Designing a nanobody against a Rhodocyclaceae redoxin domain-containing protein

The target is a redoxin domain-containing protein from a Rhodocyclaceae bacterium.

Target sequence: MAPLRPMLIRPFACMLVAMLAGGCGSNPAVGDIYTEWDRAGGCGSGDTRPWGVSVGGAALGPCMFPGRFLWITYDALWCNNCERQLQASADAARRAPESSVFVVVVGGGHHVHQAATAADLQARARHFELDPLHVVSEGVTQRMLPQHALIGPDGHTWLRHVGELDADAMLATVEAFQRGNRQPPSFSR

Starting nanobody, numbered sequentially rather than by an antibody scheme: QVQLAETGGGLVQPGGARTLSCAASESISNLFVMGWYRQAPGKPRELVAEILVIGIALYGDSLKGRFTISRDNAANTVNLQMNNLAPEDTALYYCNARRYRRGERYEYWGQGTQVTVSS

Predicted complex (target, then binder):
């Protein structure tokens, strides 16, 4: 068994100081944890290859939405703090303009070192009323959860955020980035 | 209704600095995009800077590096630090805020504060 547990200190360990709402230590900086979904280098020219298959059976990957904003909510089945986030992400997805797509990427099953099964993902999508075409597993990833990324229409990562966001905050953020005279922030990694 | 009050305008020499402040009548701690726009005589209103409730600052095209926007949740203000001011920065500067609530978008404007850069 890999010694990843000390690095990712189980979410319940953050509750030692107080209730979940205010008891965790300092959050990591934006962009501290990466995967292929939100890498700093972005998408190559013409890259539309999928990184996985969604619950609904469609190929899904971070580079498959050129010209649109892609909001990624990172989740895991072991993450109790993520339930309110998935409710908010589902609400944001229903209210979002067609110029943006909301996706849930699941990085763990019922245990911190297991991937979610297809049946687990289906149950999760159903429970939180997520679009099954936009729910996918990334296997096992040790993230601070909940976590988000925004991929711009250019295929580059424009936002990384650790922490809970309600639907209004997510939609307000997308609107601010959709204004056409901004440059996205640059990430070192 | 949210009311926005700008302060900090006035006359400044070229190369000088100035800080604008925008006070809000209600809490700015959640779900706001707040920022500054400016309008010079005979020109359209343009974005200067805005800051998201999640702390990310966005700037107009050529203003990054000279201007800095910040949020002070305790004072309930959004501030614009302007450095190395030039005559082309002369304009009426407006505070703007946006709130999203249950699918509805609300936008608020201050009355503006004049910044004049002249010798």
């Amino acid at each position: 068994m890999a010694p990843l547990r000390p690095m990712l200190i189980r979410p319940f360990a953050c509750m030692l100081v107080a209730m979940l709402a205010g008891g965790c230590g300092s959050n990591p900086a934006v962009g501290d944890i990466y995967t292929e979904w939100d890498r700093a280098g972005g998408c190559g020219s013409g890259d539309t290859r999928p990184w996985g298959v969604s619950v609904g059976g469609a190929a899904l990957g971070p580079c498959m939405f050129p010209g649109r904003f892609l909001w990624i909510t990172y989740d895991a089945l072991w993450c109790n703090n993520c339930e309110r986030q998935l409710q908010a992400s589902a609400d944001a997805a229903r209210r979002a303009p067609e110029s943006s797509v909301f996706v849930v990427v699941v990085g763990g099953g019922h245990h911190v070192h297991q991937a979610a099964t297809a049946a687990d993902l289906q149950a999760r999508a159903r429970h939180f009323e997520l679009d099954p075409l936009h729910v996918v597993s990334e296997g096992v990833t040790q993230r601070m959860l909940p976590q988000h990324a925004l991929i711009g229409p250019d295929g580059h990562t424009w936002l990384r955020h650790v922490g809970e966001l309600d639907a209004d905050a997510m939609l307000a953020t997308v609107e601010a980035f959709q204004r056409g005279n901004r440059q996205p922030p640059s990430f070192s990694r | 209704q949210v009311q926005l009050a700008e302060t900090g305008g006035g006359l400044v020499q070229p190369g000088g600095a100035r800080t604008l402040s925008c006070a809000a009548s209600e809490s700015i701690s959640n779900l706001f995009v707040m920022g500054w726009y400016r309008q010079a005589p005979g020109k359209p209103r343009e974005l200067v800077a805005e800051i998201l409730v999640i702390g990310i600052a966005l700037y107009g095209d050529s203003l990054k590096g000279r201007f800095t926007i910040s949020r002070d949740n305790a004072a309930n203000t959004v501030n614009l630090q302007m450095n190395n001011l030039a005559p082309e920065d002369t304009a009426l500067y407006y505070c703007n805020a946006r709130r999203y609530r249950r699918g509805e978008r609300y936008e608020y404007w201050g009355q503006g504060t004049q910044v004049t850069v002249s010798s």

All structures and binding effects described here are computed predictions, and none has been measured.

Round 1. What does Y100→R in CDR3 do to the starting nanobody? Result: it is predicted to bind more weakly. The binder's Y100 lies against D168, A172 and E175 on a target helix and hydrogen-bonds to E175. Arginine might seem suited to those acidic residues, but this variant yields no reliable binding pose to inspect. The starting design remains the template, meaning the best design so far, on which each round builds.

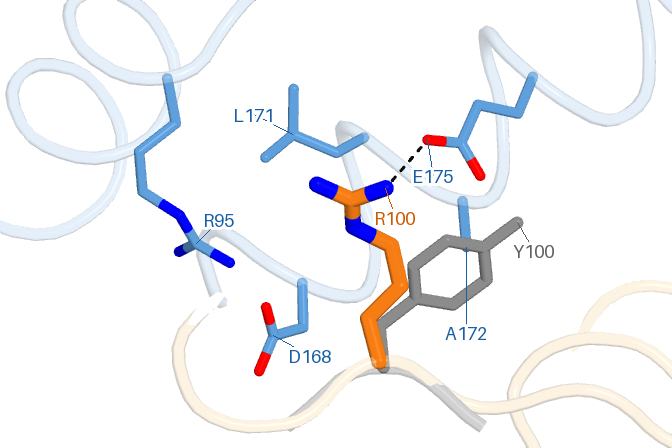
Y100→R near target R95, D168, L171, A172 and E175, with the old side chain gray, the new one orange and target residues blue. Throughout, dashed lines are the polar contacts of just the one model drawn; the discussion ignores those that don't recur across predictions.

Round 2. How does L31→Y + L58→E + R98→E, one mutation in each CDR, fare? Result: the combination is expected to reduce affinity. In the template, L31 has no consistent contact, L58 rests on target A176, F177 and R182, and R98 forms a salt bridge with target E175. The variant cannot be placed with confidence. Putting a charge on a largely nonpolar patch and reversing another beside E175 are both plausible costs. The template stays.

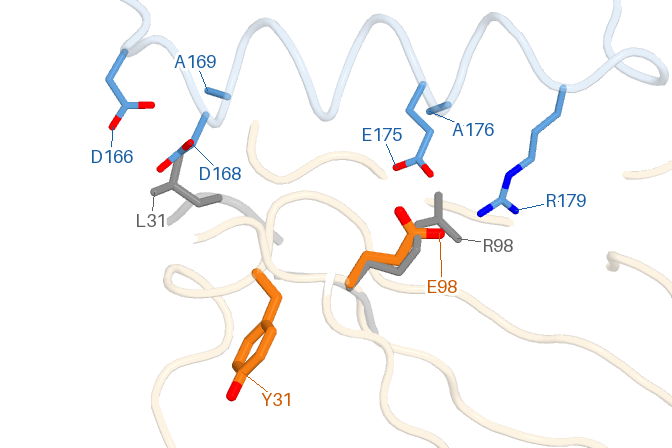
R98→E and L31→Y, laid onto the earlier design's pose, near target D166, D168, A169, E175, A176 and R179.

Round 3. What follows from G103→K in CDR3? Result: it is predicted to be tolerated, with little change. The glycine only grazes target R95 and D168, while the lysine lies against R95. Both lysine and arginine are positive, which may offset any benefit from the added contact. The mutation is not kept.

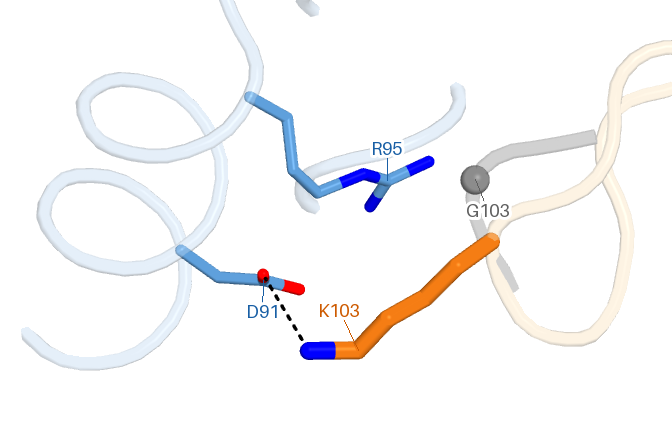
G103→K beside target D91 and R95.

Round 4. What about Y100→N in CDR3? Result: the variant is a poorer predicted binder. No dependable pose emerges. Asparagine can form hydrogen bonds, but it is probably too short to cover target D168, A172 and E175 as tyrosine does. The template keeps Y100.

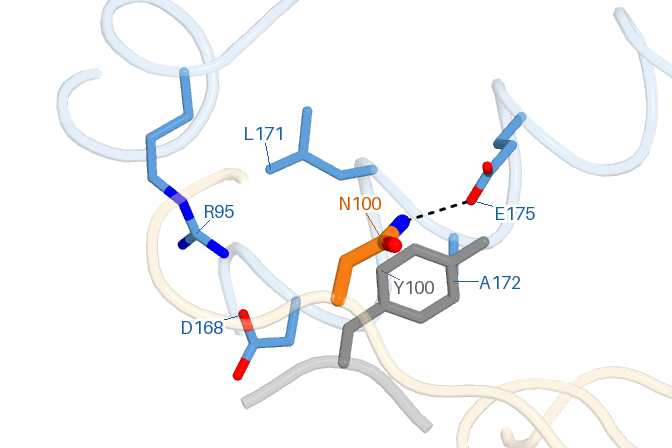
Y100→N near target R95, D168, L171, A172 and E175.

Round 5. How does the design respond to F32→H in CDR1? Result: it is predicted to bind far more tightly. The phenylalanine has no lasting contact with the target, whereas the histidine settles against D168, A169 and A172 on the helix. A smaller ring with polar nitrogens plausibly suits a surface where an aspartate borders two alanines. This variant becomes the template.

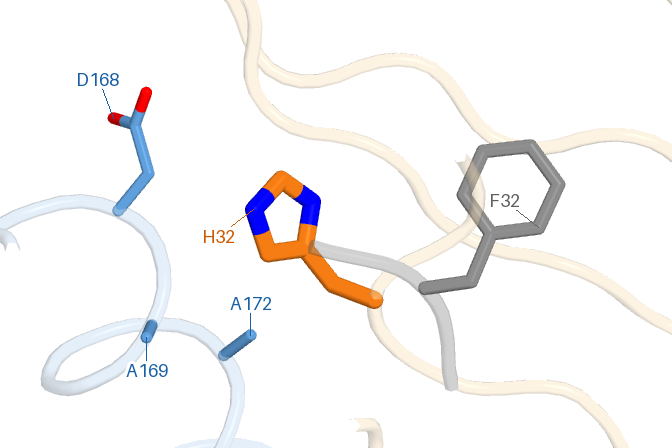
F32→H beside target D168, A169 and A172.

Round 6. What is the effect of I54→L + L58→I + Y59→K, all in CDR2? Result: the set is predicted to be damaging. Binder residue 54 moves from the target's strand residues L159 and H161 to L165 in a loop. I58 keeps target A176 and F177 but loses R182, and residue 59 trades a glancing touch on R182 for one on N181. The binder's L52 also loses target A176. Thinner packing may explain the decline, though no single mutation can be blamed. The template stands.

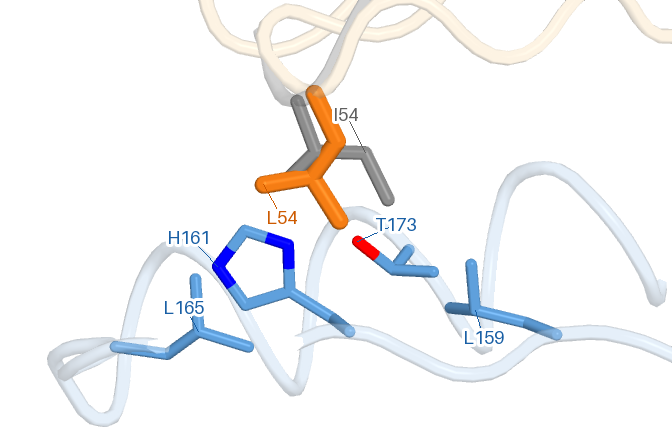
I54→L among target L159, H161, L165 and T173.

Round 7. Where does I54→V + Y59→F in CDR2, together with G103→S in CDR3, lead? Result: predicted affinity is about the same. V54 also exchanges target L159 and H161 for L165, so that move need not be costly. F59 gives up a marginal contact with target R182, S103 hydrogen-bonds to target R95, and the binder's V53 gains target A169. Gains and losses may cancel, and none of the mutations is carried forward.

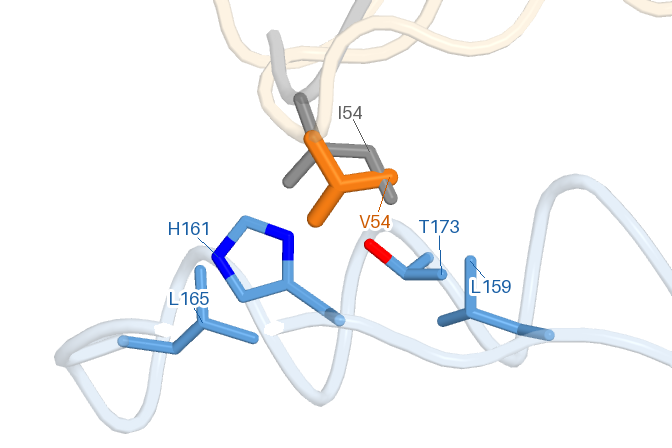
I54→V among target L159, H161, L165 and T173.

Round 8. What happens with I56→P in CDR2 + Y100→R in CDR3? Result: the pair is expected to enhance affinity. P56 keeps the contact with target L159. R100 covers target D168, L171, A172 and E175 and forms salt bridges with both acids, despite the nearby positive R95. The binder's L52 gains target F177, I54 gains T173, and the R102 backbone bonds to D168, although R98 loses its bridge to E175. The same arginine fares poorly in round 1, so context appears to matter, perhaps through H32 or a loop stiffened by proline. Both mutations enter the template.

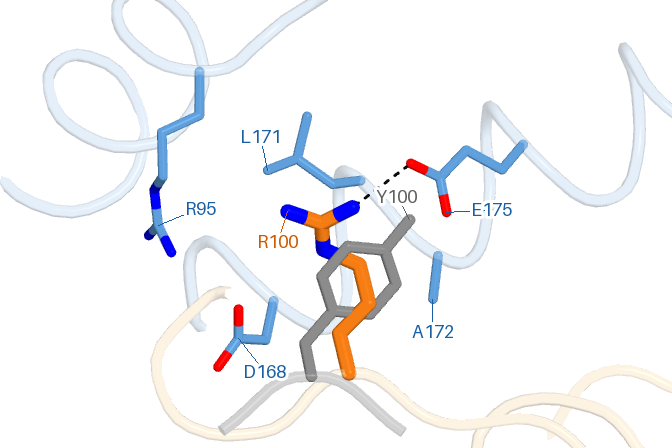
Y100→R with target R95, D168, L171, A172 and E175.

Round 9. How does L52→F + L58→A in CDR2, with G103→A in CDR3, turn out? Result: the variant is a far poorer predicted binder. In the template, the two leucines together cover target T173, A176, F177 and R182, and the G103 backbone bonds to target D168. The variant has no trustworthy pose. Enlarging one leucine while shrinking the other may spoil a close hydrophobic fit, and alanine could also strain CDR3. The template is unchanged.

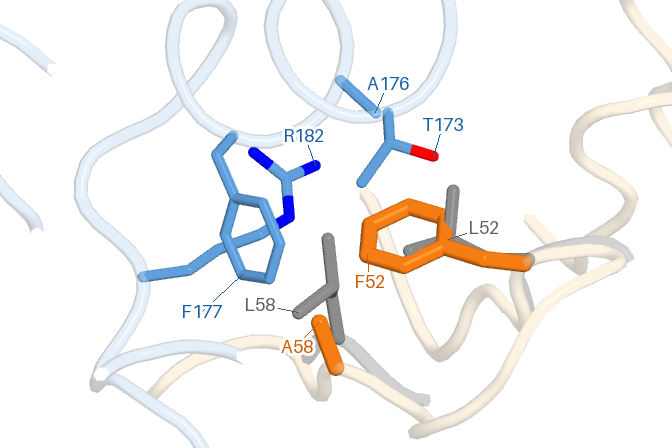
L52→F and L58→A near target T173, A176, F177 and R182.

Round 10. Does R101→K in CDR3 make a difference? Result: it is predicted to be neutral. Either side chain keeps a positive charge and merely brushes target D168. The neighboring R100 loses its salt bridge to D168 with no evident net cost, suggesting that this bridge is dispensable. The template retains R101.

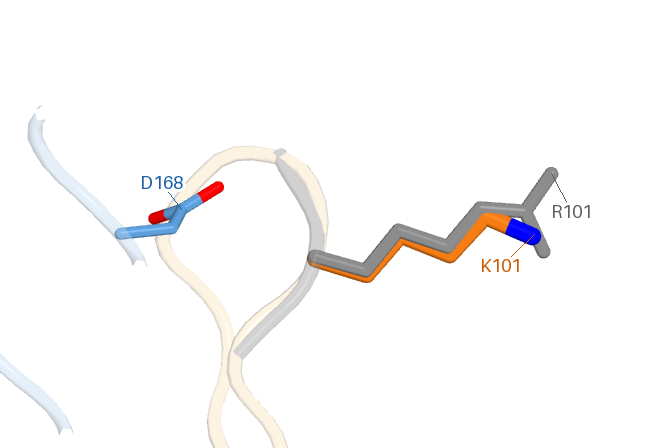
R101→K beside target D168.

Round 11. What comes of V53→S in CDR2 plus R100→F + R105→K in CDR3? Result: the combination is predicted to be advantageous. Residue 53 has no regular target contact before or after. F100 covers target D168, L171, A172 and E175 without salt bridges, and removes a positive charge near target R95. K105 keeps the bridge to E175 and now also lies against it, though close to the positive R179. The binder's R98 regains its bridge to E175 and the R102 backbone bonds to R95, while L52 loses target F177 and I54 loses H161. Letting a ring do the packing and basic neighbors do the charge pairing may be the benefit, but the credit is shared. All three mutations join the template.

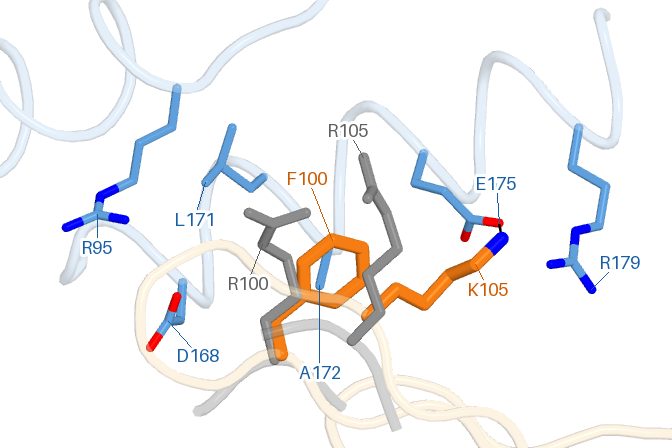
R100→F and R105→K with target R95, D168, L171, A172, E175 and R179.

Round 12. What does I54→L in CDR2 plus R98→G + F100→Y in CDR3 bring? Result: the design is predicted to bind much more weakly. L54 keeps target L165 and T173, and Y100 keeps the ring's contacts while adding a hydrogen bond to target E175. G98, however, loses the arginine's packing on E175 and R179 and its salt bridge. The binder shifts: its E50 gains a bridge to R179, but its framework Y37 loses a hydrogen bond there, and two CDR3 backbone bonds disappear. Removing R98 is the likeliest cause. The template stays.

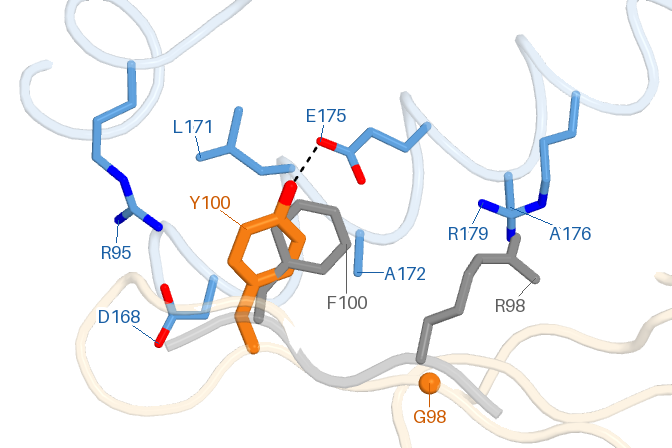
F100→Y and R98→G with target R95, D168, L171, A172, E175, A176 and R179.

Round 13. And P56→N in CDR2 with R98→G + G103→L in CDR3? Result: these are expected to reduce affinity sharply. N56 hardly reaches target L159, G98 again makes no stable contact, and L103 leans on target R95 in place of the backbone bond to D168. The pose moves, and the binder's E50 replaces its E107 as the salt-bridge partner of target R179. R98→G is common to this round and round 12, which strengthens the suspicion without isolating it. Nothing is kept.

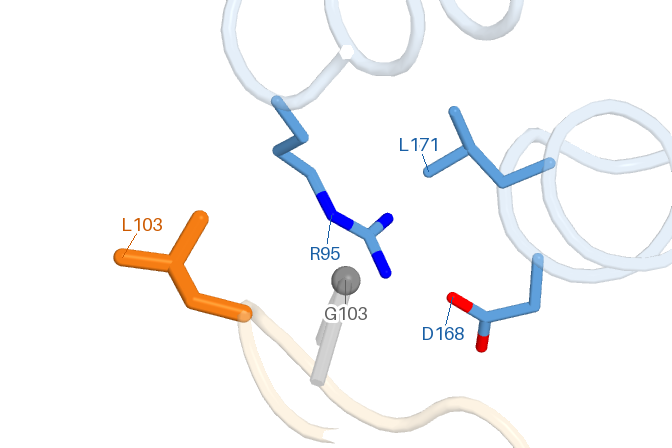
G103→L near target R95, D168 and L171.

Round 14. How does R98→E + K105→H in CDR3 compare with the template? Result: it is predicted to be highly damaging. E98 forms a salt bridge with target R179, removing a like-charge pairing, but H105 loses steady contact and both bridges to target E175 are gone. As the binder repositions, its Y37 loses the bond to R179, L52 loses target T173, and F100 loses L171. Pairing with R179 seems a poor substitute for pairing with E175. The template is retained.

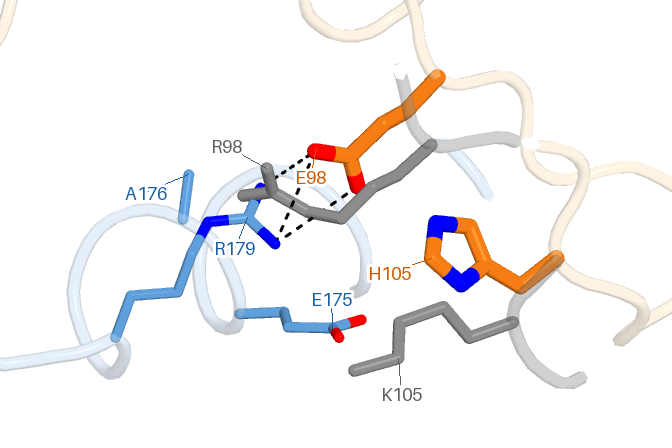
R98→E and K105→H near target E175, A176 and R179.

Round 15. What does E50→L in CDR2 do on its own? Result: the variant is a much poorer predicted binder. The glutamate only skims target A176 in this template, and the leucine makes fuller contact with it. Yet the pose changes, and the binder's R102 and G103 lose their backbone bonds to target R95 and D168. The local contacts do not explain so large a loss. E50 bridges to target R179 and R182 in the starting design, so its charge may still help at a distance. It stays.

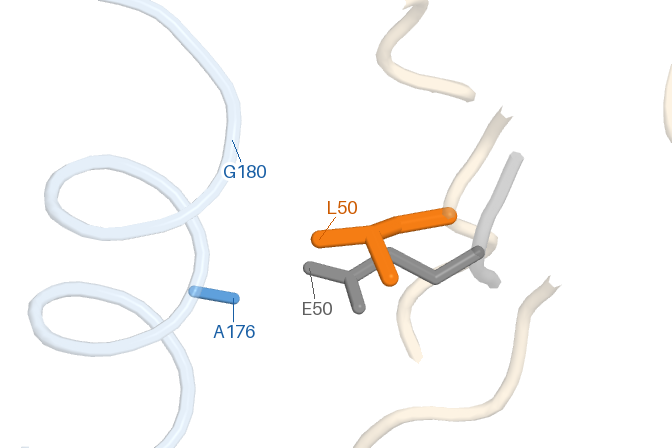
E50→L beside target A176 and G180.

Round 16. What is the outcome of L52→S in CDR2? Result: the design is predicted to bind more weakly. Leucine sits against target T173 and A176, while the small, polar serine scarcely reaches T173. The binder shifts, bringing its I54 onto target H161 and P56 onto F177, but these contacts apparently do not make up for the lost hydrophobic cover. L52 is kept.

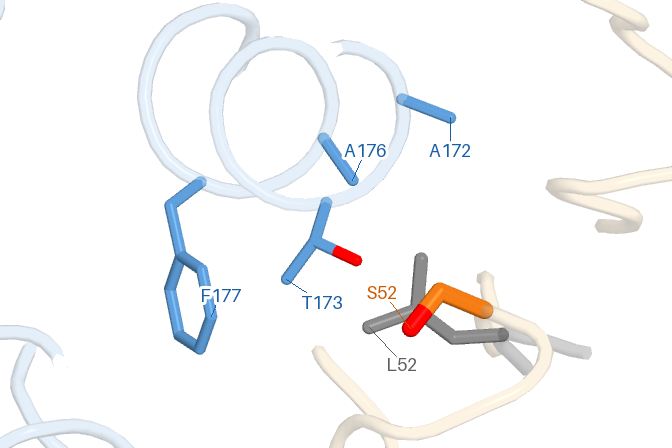
L52→S near target A172, T173, A176 and F177.

The best design overall comes from round 11 and carries F32→H + V53→S + I56→P + Y100→F + R105→K. It has a confidently modelled interface and is predicted to bind far more tightly than the starting nanobody.

Final sequence: QVQLAETGGGLVQPGGARTLSCAASESISNLHVMGWYRQAPGKPRELVAEILSIGPALYGDSLKGRFTISRDNAANTVNLQMNNLAPEDTALYYCNARRFRRGEKYEYWGQGTQVTVSS

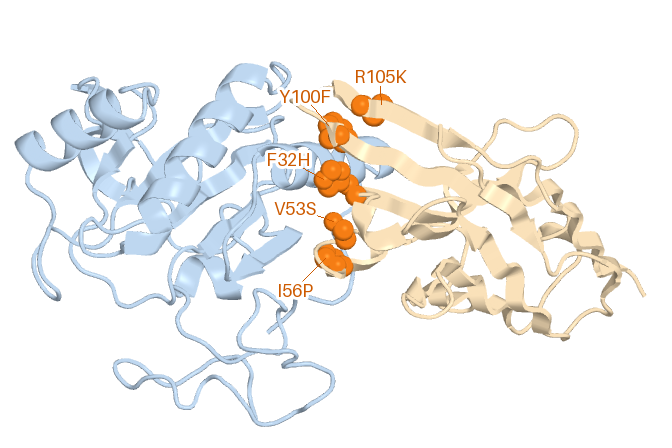
The final complex, with the target pale blue, the binder pale orange and side chains that differ from the start as orange spheres.

The predictions favor a binder that follows the target helix from D168 to R179. At the D168 end, they favor histidine at binder position 32, the only improvement traced to one mutation. Position 100 suits a large side chain spanning target D168, L171, A172 and E175: phenylalanine in the best design, with arginine workable in one context. The backbones of binder R102 and G103 add hydrogen bonds to this region.

Further along, the predictions favor basic residues at binder positions 98 and 105 to pair with target E175, while binder Y37 and E107 engage R179. CDR2 supplies the nonpolar cover, with L52 and L58 over target T173, A176 and F177, I54 against L165 and T173, and P56 on L159.

The predictions disfavor asparagine at binder position 100, serine at 52 and leucine at 50. Every combination that removes R98 or replaces L58 is also a poorer predicted binder, although neither change is tested alone. An added contact is not enough to raise predicted affinity, particularly when the pose shifts and existing bonds are lost.